Designing a minibinder against a nucleoside phosphorylase

The target is pyrimidine/purine nucleoside phosphorylase from Aliivibrio salmonicida.

Target sequence: MLTVNSYFDESVKSIGFEQNKNAISVGVMLPGSYTFGTNAAEKMTVVTGSLTIKRSSDADWVTFSSGEFFSVEGSSSFDVNVEIETAYLCEYL

Starting binder: DEIIEKFRRMLEELFEDAKDGKITLKEFIKGANAIIDEARDHLEDLKEIIREKQKEDPNSKYVQIFARMIFQ

The predicted pose of the binder on its target:
């Protein structure tokens, strides 16, 4: 089953699904600044575009571009700055 | 019905405390996950409450943070 989600006044949209019992979402973020909270830990992969993020454990902002990935702890949060329309893959761990 | 209103009150208090600056983002995340854990047998009801909150206040930062935490 596909689940369509929308956040931050339509600025972030995703489609969630299950693959071999793994929860996965694919989405797009429009330019802007966002704060995301986590329940489960996540692996985020940038498909096209760029995400500049700062996790609770990060000293400074880090930028990830197309093909790169980063992890976020469960029960945590991270800030995201998006300069261009960016597509991403999120795998819930 | 009574359990749903319990979760609605818990969420409203959490969001109000965050908006009023009474709790930090870290405390909000911890409180939010505690609510999600308590509501595990009623997760679809909790999601519906959040969908309602998103419609009522589409610019609420904390509602959007919570929404992404429970919608996968």
């Amino acid at each position: 089953m596909l689940t369509v989600n929308s956040y931050f006044d339509e600025s972030v949209k995703s489609i969630g699904f299950e693959q071999n019992k793994n929860a996965i979402s694919v989405g797009v973020m429009l330019p802007g600044s966002y704060t995301f909270g986590t329940n489960a830990a996540e692996k985020m992969t940038v498909v096209t575009g760029s995400l500049t993020i700062k996790r609770s454990s990060d000293a400074d902002w880090v930028t990830f571009s197309s093909g790169e990935f980063f992890s976020v702890e469960g029960s945590s949060s991270f800030d995201v700055n998006v300069e261009i329309e960016t597509a991403y893959l999120c795998e819930y761990l | 019905d009574e359990i749903i209103e319990k979760f609605r009150r818990m969420l409203e208090e959490l969001f109000e405390d965050a908006k009023d600056g009474k709790i930090t983002l870290k405390e909000f995340i911890k409180g939010a996950n505690a609510i999600i854990d308590e509501a595990r047998d009623h997760l679809e009801d909790l999601k519906e409450i959040i969908r309602e909150k998103q419609k009522e206040d589409p610019n609420s930062k904390y509602v959007q943070i919570f929404a992404r935490m429970i919608f996968q």

All structures and outcomes here are a model's predictions, plausible but untested by experiment.

The first candidate changes binder isoleucine 29 to phenylalanine, phenylalanine 71 to methionine and glutamine 72 to arginine. Ile29 lies against target Ser75, Ser76 and Ser77, Phe71 against target Asn5 and Tyr7, and Gln72 against target Tyr92. The calculation strongly disfavors the set, so the starting design remains the baseline. Phe29 shifts to target Gly37 and Ser77, Met71 loses Asn5, and binder Asn33 loses its hydrogen bond to the target's Thr38 backbone. The ring at 29 may be too bulky, though no mutation is isolated.

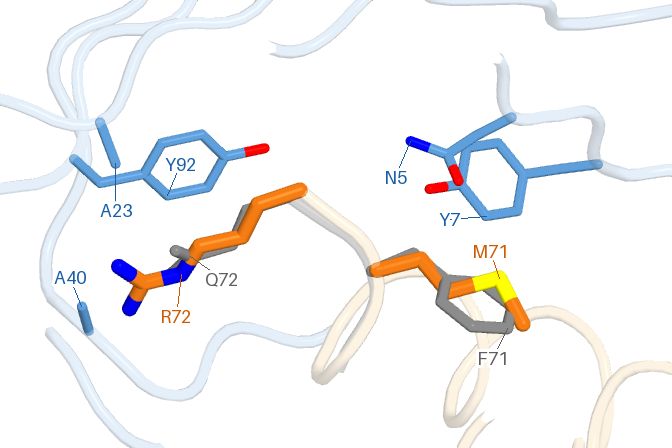
Glutamine 72 to arginine and phenylalanine 71 to methionine, with old side chains gray, new ones orange, and target residues including Asn5, Tyr7 and Tyr92 blue. Only one of the repeated predictions is pictured each time, with dashes for its possible hydrogen bonds; a bond that most other predictions lack is treated as absent in the text.

In the binder's fourth helix, lysine 61 goes to tyrosine, glutamine 64 to tyrosine and alanine 67 to isoleucine. Lys61 grazes target Phe8 and Thr35, Gln64 meets target Tyr7 and Phe8, and Ala67 sits on Tyr7. This candidate is heavily disfavored. The model cannot place the binder reliably, perhaps because the larger side chains crowd this face.

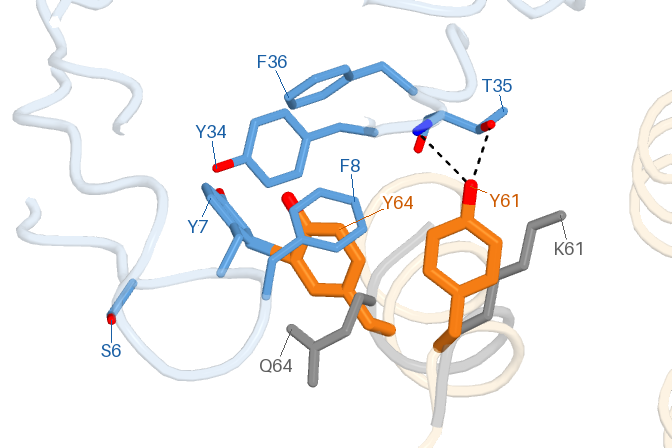
Glutamine 64 and lysine 61 to tyrosine, with target Tyr7, Phe8 and Thr35.

Isoleucine 29 to glutamine puts a polar group against the target's serine stretch. The calculation disfavors it. Gln29 hydrogen bonds to Ser77 but loses Ser75, and binder Asn33 gives up its bond to target Thr38. The new bond apparently does not repay the lost fit.

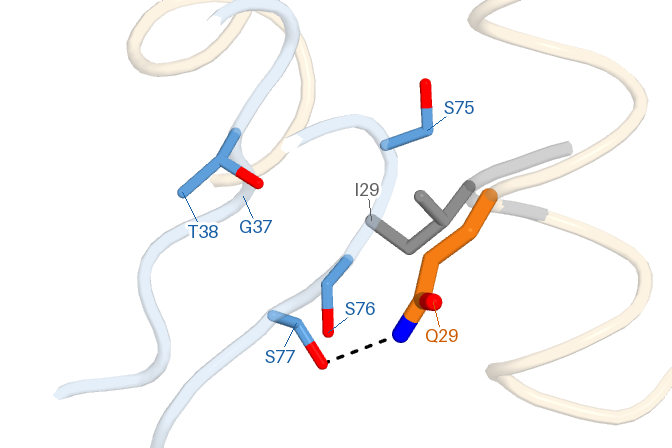
Isoleucine 29 to glutamine, with target Ser75, Ser76 and Ser77.

Next come glutamate 2 to leucine and phenylalanine 71 to isoleucine. Binder Glu2 has no lasting target contact, while Phe71 touches target Asn5 and Tyr7 and makes a backbone hydrogen bond to the latter. The calculation is indifferent, and the baseline stays. Ile71 moves to target Tyr92, and binder Gln72 to target Thr3 and Gly16, so the rearranged tail may gain about what it loses.

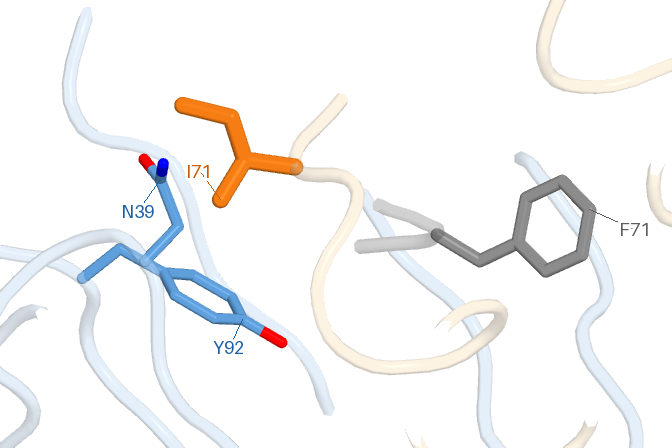
Phenylalanine 71 to isoleucine near target Asn39 and Tyr92, with the old binder overlaid on the new pose.

Another candidate combines asparagine 33 to isoleucine, asparagine 59 to glycine and arginine 68 to glutamate. Asn33 hydrogen bonds to target Thr38 and Asn39, Asn59 brushes target Asp9, and Arg68 lies on target Tyr7 and Phe36 while forming a salt bridge with Glu42. The combination is strongly disfavored. Those hydrogen bonds and the bridge disappear, and Glu68 may repel Glu42, but the blame cannot be apportioned.

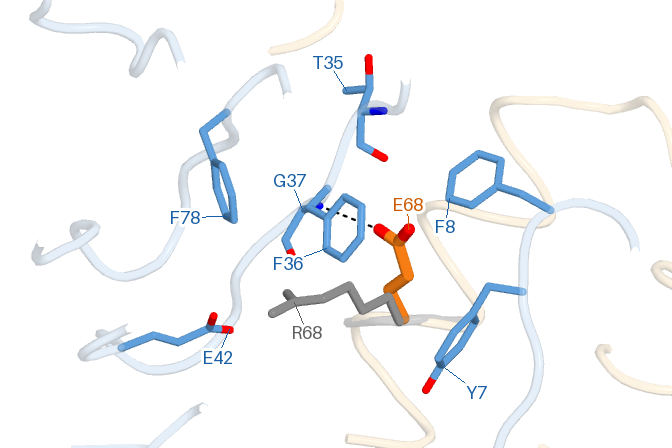
Arginine 68 to glutamate, with target Tyr7, Phe36, Gly37 and Glu42.

Isoleucine 29 to serine shortens the side chain spanning target Ser75 through Ser77. It is disfavored by the calculation. Ser29 reaches only Ser76. Taken with the glutamine result, this suggests that the patch, although polar, prefers a medium-sized hydrophobic cover.

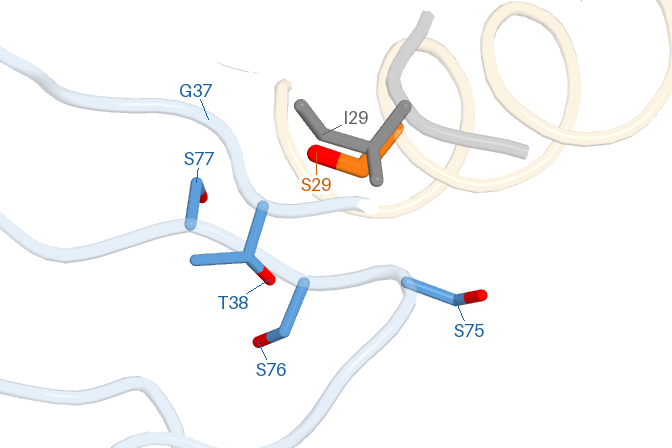
Isoleucine 29 to serine, with target Ser75, Ser76 and Ser77.

Arginine 68 to asparagine alters the binder residue that touches target Tyr7, Phe36 and Glu42. The calculation disfavors this mutation. Asn68 keeps both rings and hydrogen bonds to the target's Gly37 backbone, but cannot form the salt bridge. Arginine's reach and positive charge probably matter here.

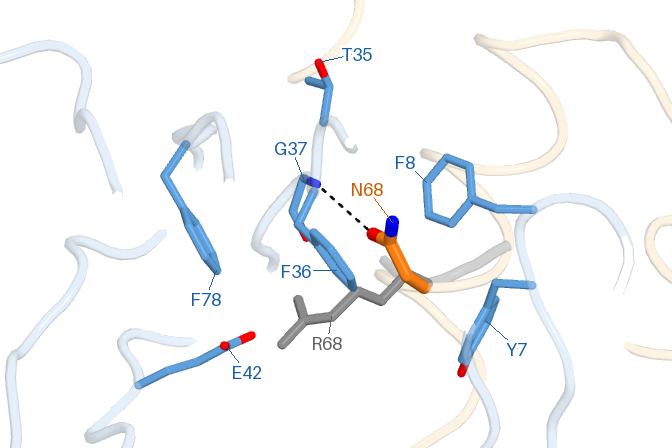
Arginine 68 to asparagine, with target Tyr7, Phe36, Gly37 and Glu42.

Lysine 61 to phenylalanine and glutamine 72 to valine replace residues that respectively skim target Phe8 and Thr35 and rest on target Tyr92. The pair is disfavored. Phe61 settles on Thr35 and Val72 adds target Ala23 and Asn5, while binder Phe71 loses its backbone bond to target Tyr7. The added packing may come at the expense of neighboring contacts.

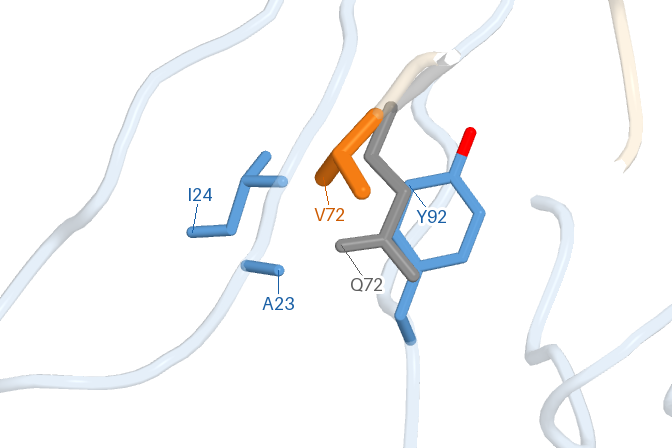
Glutamine 72 to valine, with target Ala23, Ile24 and Tyr92.

Glutamine 64 to tyrosine now appears alone. Gln64 nestles against target Tyr7 and Phe8 and hydrogen bonds to the Phe8 backbone. The calculation disfavors the change by a wide margin. Tyr64 still touches both rings but bonds to the target's Asp9 backbone instead, and binder Phe71 switches its backbone bond from Tyr7 to target Asn5. The ring seems to disturb how the helix sits along this strand.

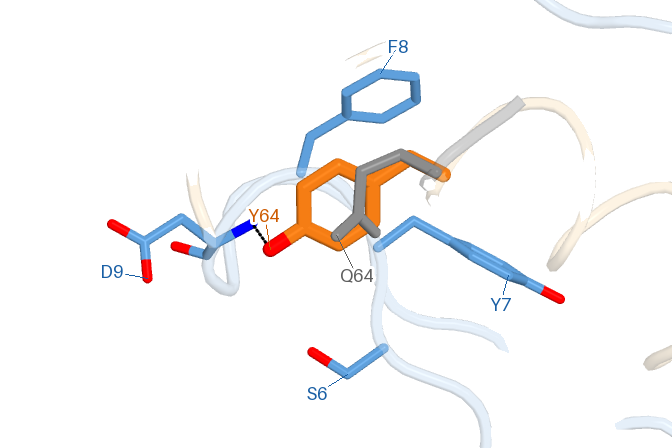
Glutamine 64 to tyrosine, with target Tyr7, Phe8 and Asp9.

Isoleucine 65 to histidine changes a binder residue resting on target Thr35. This is strongly disfavored. His65 contacts target Phe8 instead, and binder Ile29 leaves the serines for target Gly37. A flat, polar ring probably fits poorly here, shifting the neighboring helix as well.

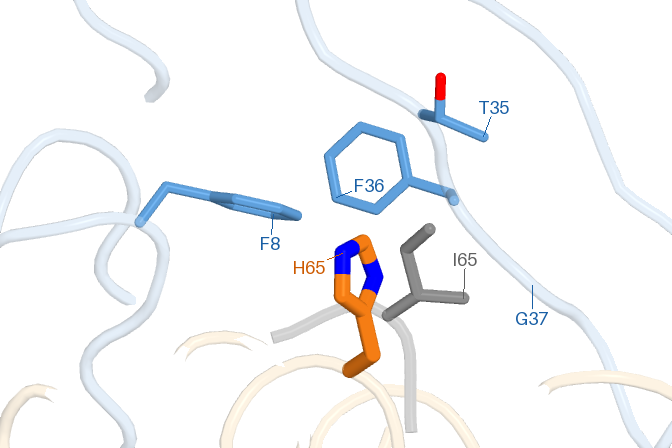
Isoleucine 65 to histidine, with target Phe8 and Thr35.

Glutamate 2 to leucine returns, paired with phenylalanine 71 to leucine. Of the old residues, only Phe71 steadily engages the target, at Asn5 and Tyr7. The calculation heavily disfavors the pair. Leu71 holds Tyr7, but binder Asn33 loses its hydrogen bonds to target Thr38 and Asn39. That loss may be the cost, although neither mutation obviously explains it.

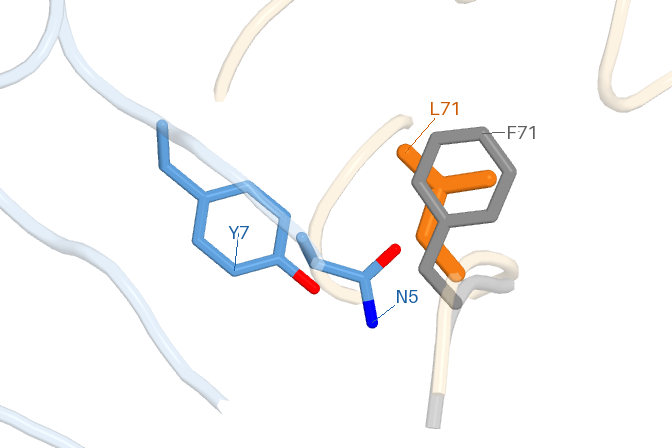
Phenylalanine 71 to leucine, with target Asn5 and Tyr7.

The following candidate carries only phenylalanine 71 to leucine, replacing the ring against target Asn5 and Tyr7. It is favored by the calculation and becomes the baseline. Leu71 keeps the packing and backbone bond with Tyr7 and drops Asn5, leaving other contacts intact. The smaller side chain may fit more easily. The contrast implicates Leu2 in the previous result, though it brought no net penalty alongside Ile71.

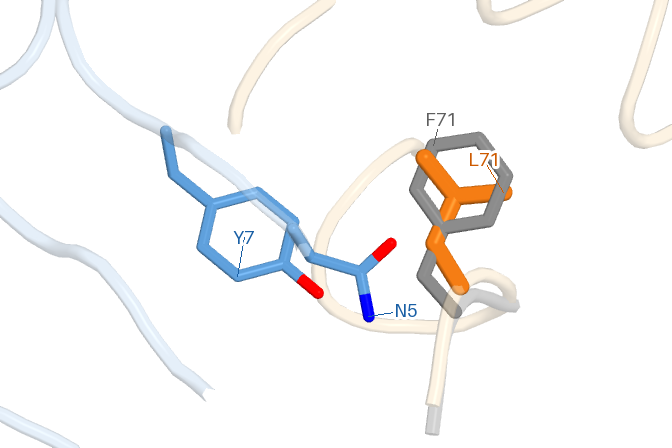
Phenylalanine 71 to leucine on its own, with target Asn5 and Tyr7.

On this background come arginine 9 to glutamate and aspartate 57 to glutamate, both at binder positions without steady target contact. The calculation slightly favors them, and both are kept. Neither new residue engages the target, though binder Gln72 gains a backbone bond to target Tyr7. Any benefit is presumably indirect.

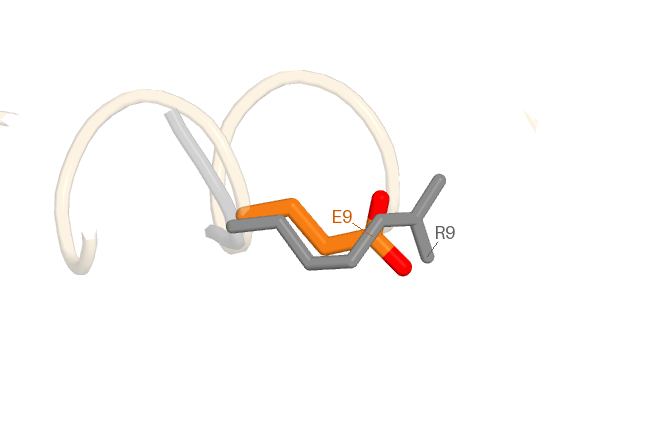
Arginine 9 to glutamate, with no target residue near enough to draw.

Glutamate 2 to leucine, leucine 11 to alanine and asparagine 59 to lysine arrive together. Binder Glu2 and Leu11 have no stable target partners, and Asn59 only grazes target Asp9. The set is favored, and all three enter the baseline. Lys59 forms a salt bridge with Asp9, while Leu2 and Ala11 stay out of contact. The charge pair is the likeliest reason, but it is not tested alone.

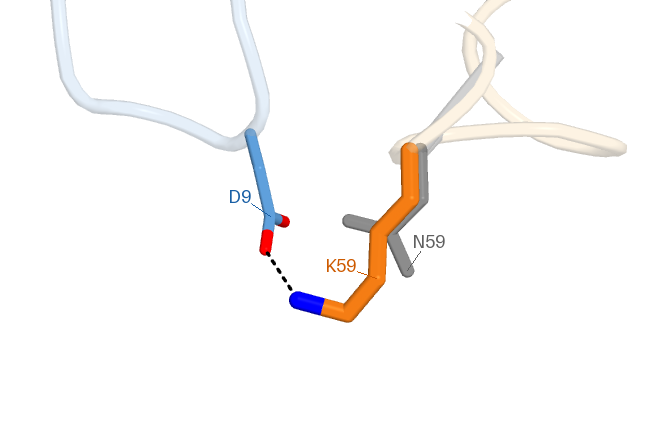
Asparagine 59 to lysine, with target Asp9.

Proline 58 to lysine is then combined with glutamine 64 to phenylalanine. Pro58 lightly touches target Phe8 and Asp9, and Gln64 leans on Phe8 and bonds to its backbone. The calculation strongly disfavors this candidate, and no dependable placement emerges. Phenylalanine's side chain cannot make that hydrogen bond, and the result echoes tyrosine at 64, though removing proline may also loosen the binder's loop.

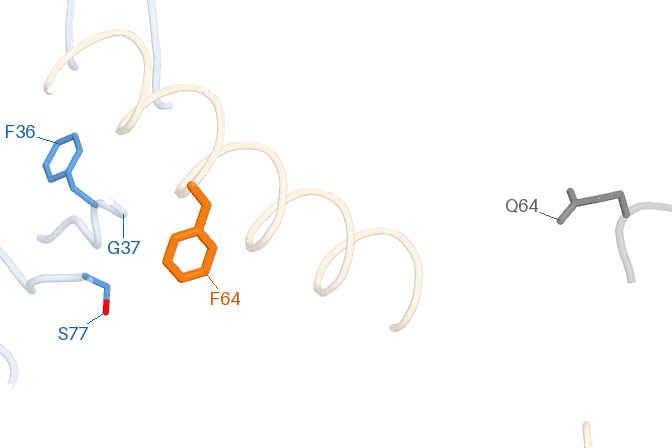
Glutamine 64 to phenylalanine near target Phe36, Gly37 and Ser77, with the old binder overlaid on the new pose.

Glutamine 64 to glutamate puts a charge on the same partner of target Phe8. It is neither favored nor disfavored, so Gln64 stays. Glu64 keeps the packing and backbone bond with Phe8 and also touches target Tyr7. Shape and the ability to accept a hydrogen bond seem to count for more than neutrality.

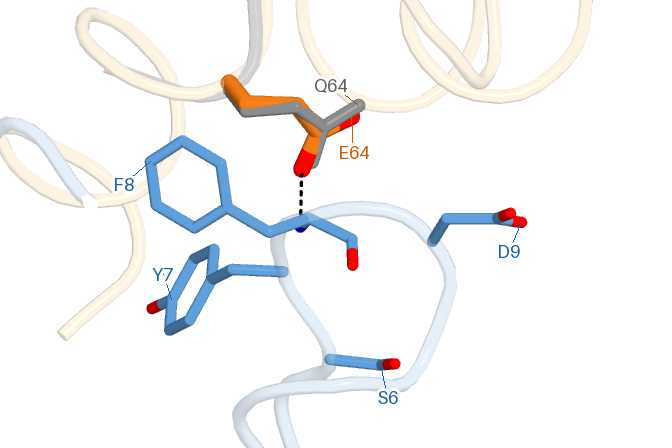
Glutamine 64 to glutamate, with target Tyr7, Phe8 and Asp9.

Phenylalanine 7 to tyrosine adds a hydroxyl in the binder's first helix, at a position with no persistent target contact. The calculation mildly disfavors it. The tyrosine has no steady target partner either, so the interface does not explain the result.

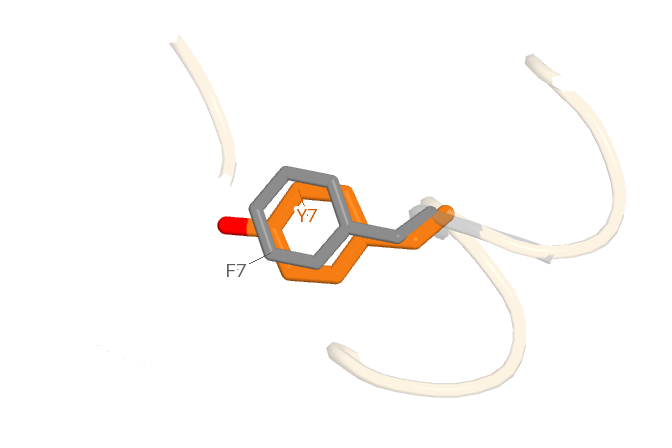
Binder phenylalanine 7 to tyrosine, with no target residue near enough to draw.

The best design therefore carries Leu2, Glu9, Ala11, Glu57, Lys59 and Leu71. The calculation strongly favors it over the start, and its interface is predicted with confidence.

Final binder: DLIIEKFREMAEELFEDAKDGKITLKEFIKGANAIIDEARDHLEDLKEIIREKQKEEPKSKYVQIFARMILQ

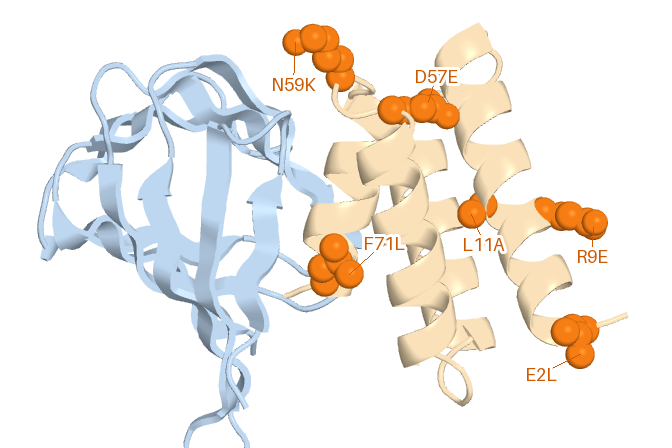
The final complex, with the target pale blue, the binder pale orange and side chains that differ from the start as orange spheres.

The predictions favor a binder whose fourth helix lies across target Tyr7, Phe8 and Thr35 through Thr38. They prefer glutamine or glutamate at binder position 64 to bond with the Phe8 backbone, isoleucine over histidine at 65, a long, positive arginine at 68 to reach target Glu42, and leucine at 71 against Tyr7. In the second helix, they favor hydrophobic Ile29 over the target's serines and appear to reward Asn33 hydrogen bonding to target Thr38 and Asn39. Binder Lys59 opposite target Asp9 is a likely asset. Binder Leu25, Gln54, Ala67, Met69 and Gln72 complete the modelled interface, though none is varied alone.

The predictions argue against aromatic rings at 64, polar replacements at 29 and 65, and loss of the positive charge at 68. They also caution against gaining a local contact at the cost of established ones nearby.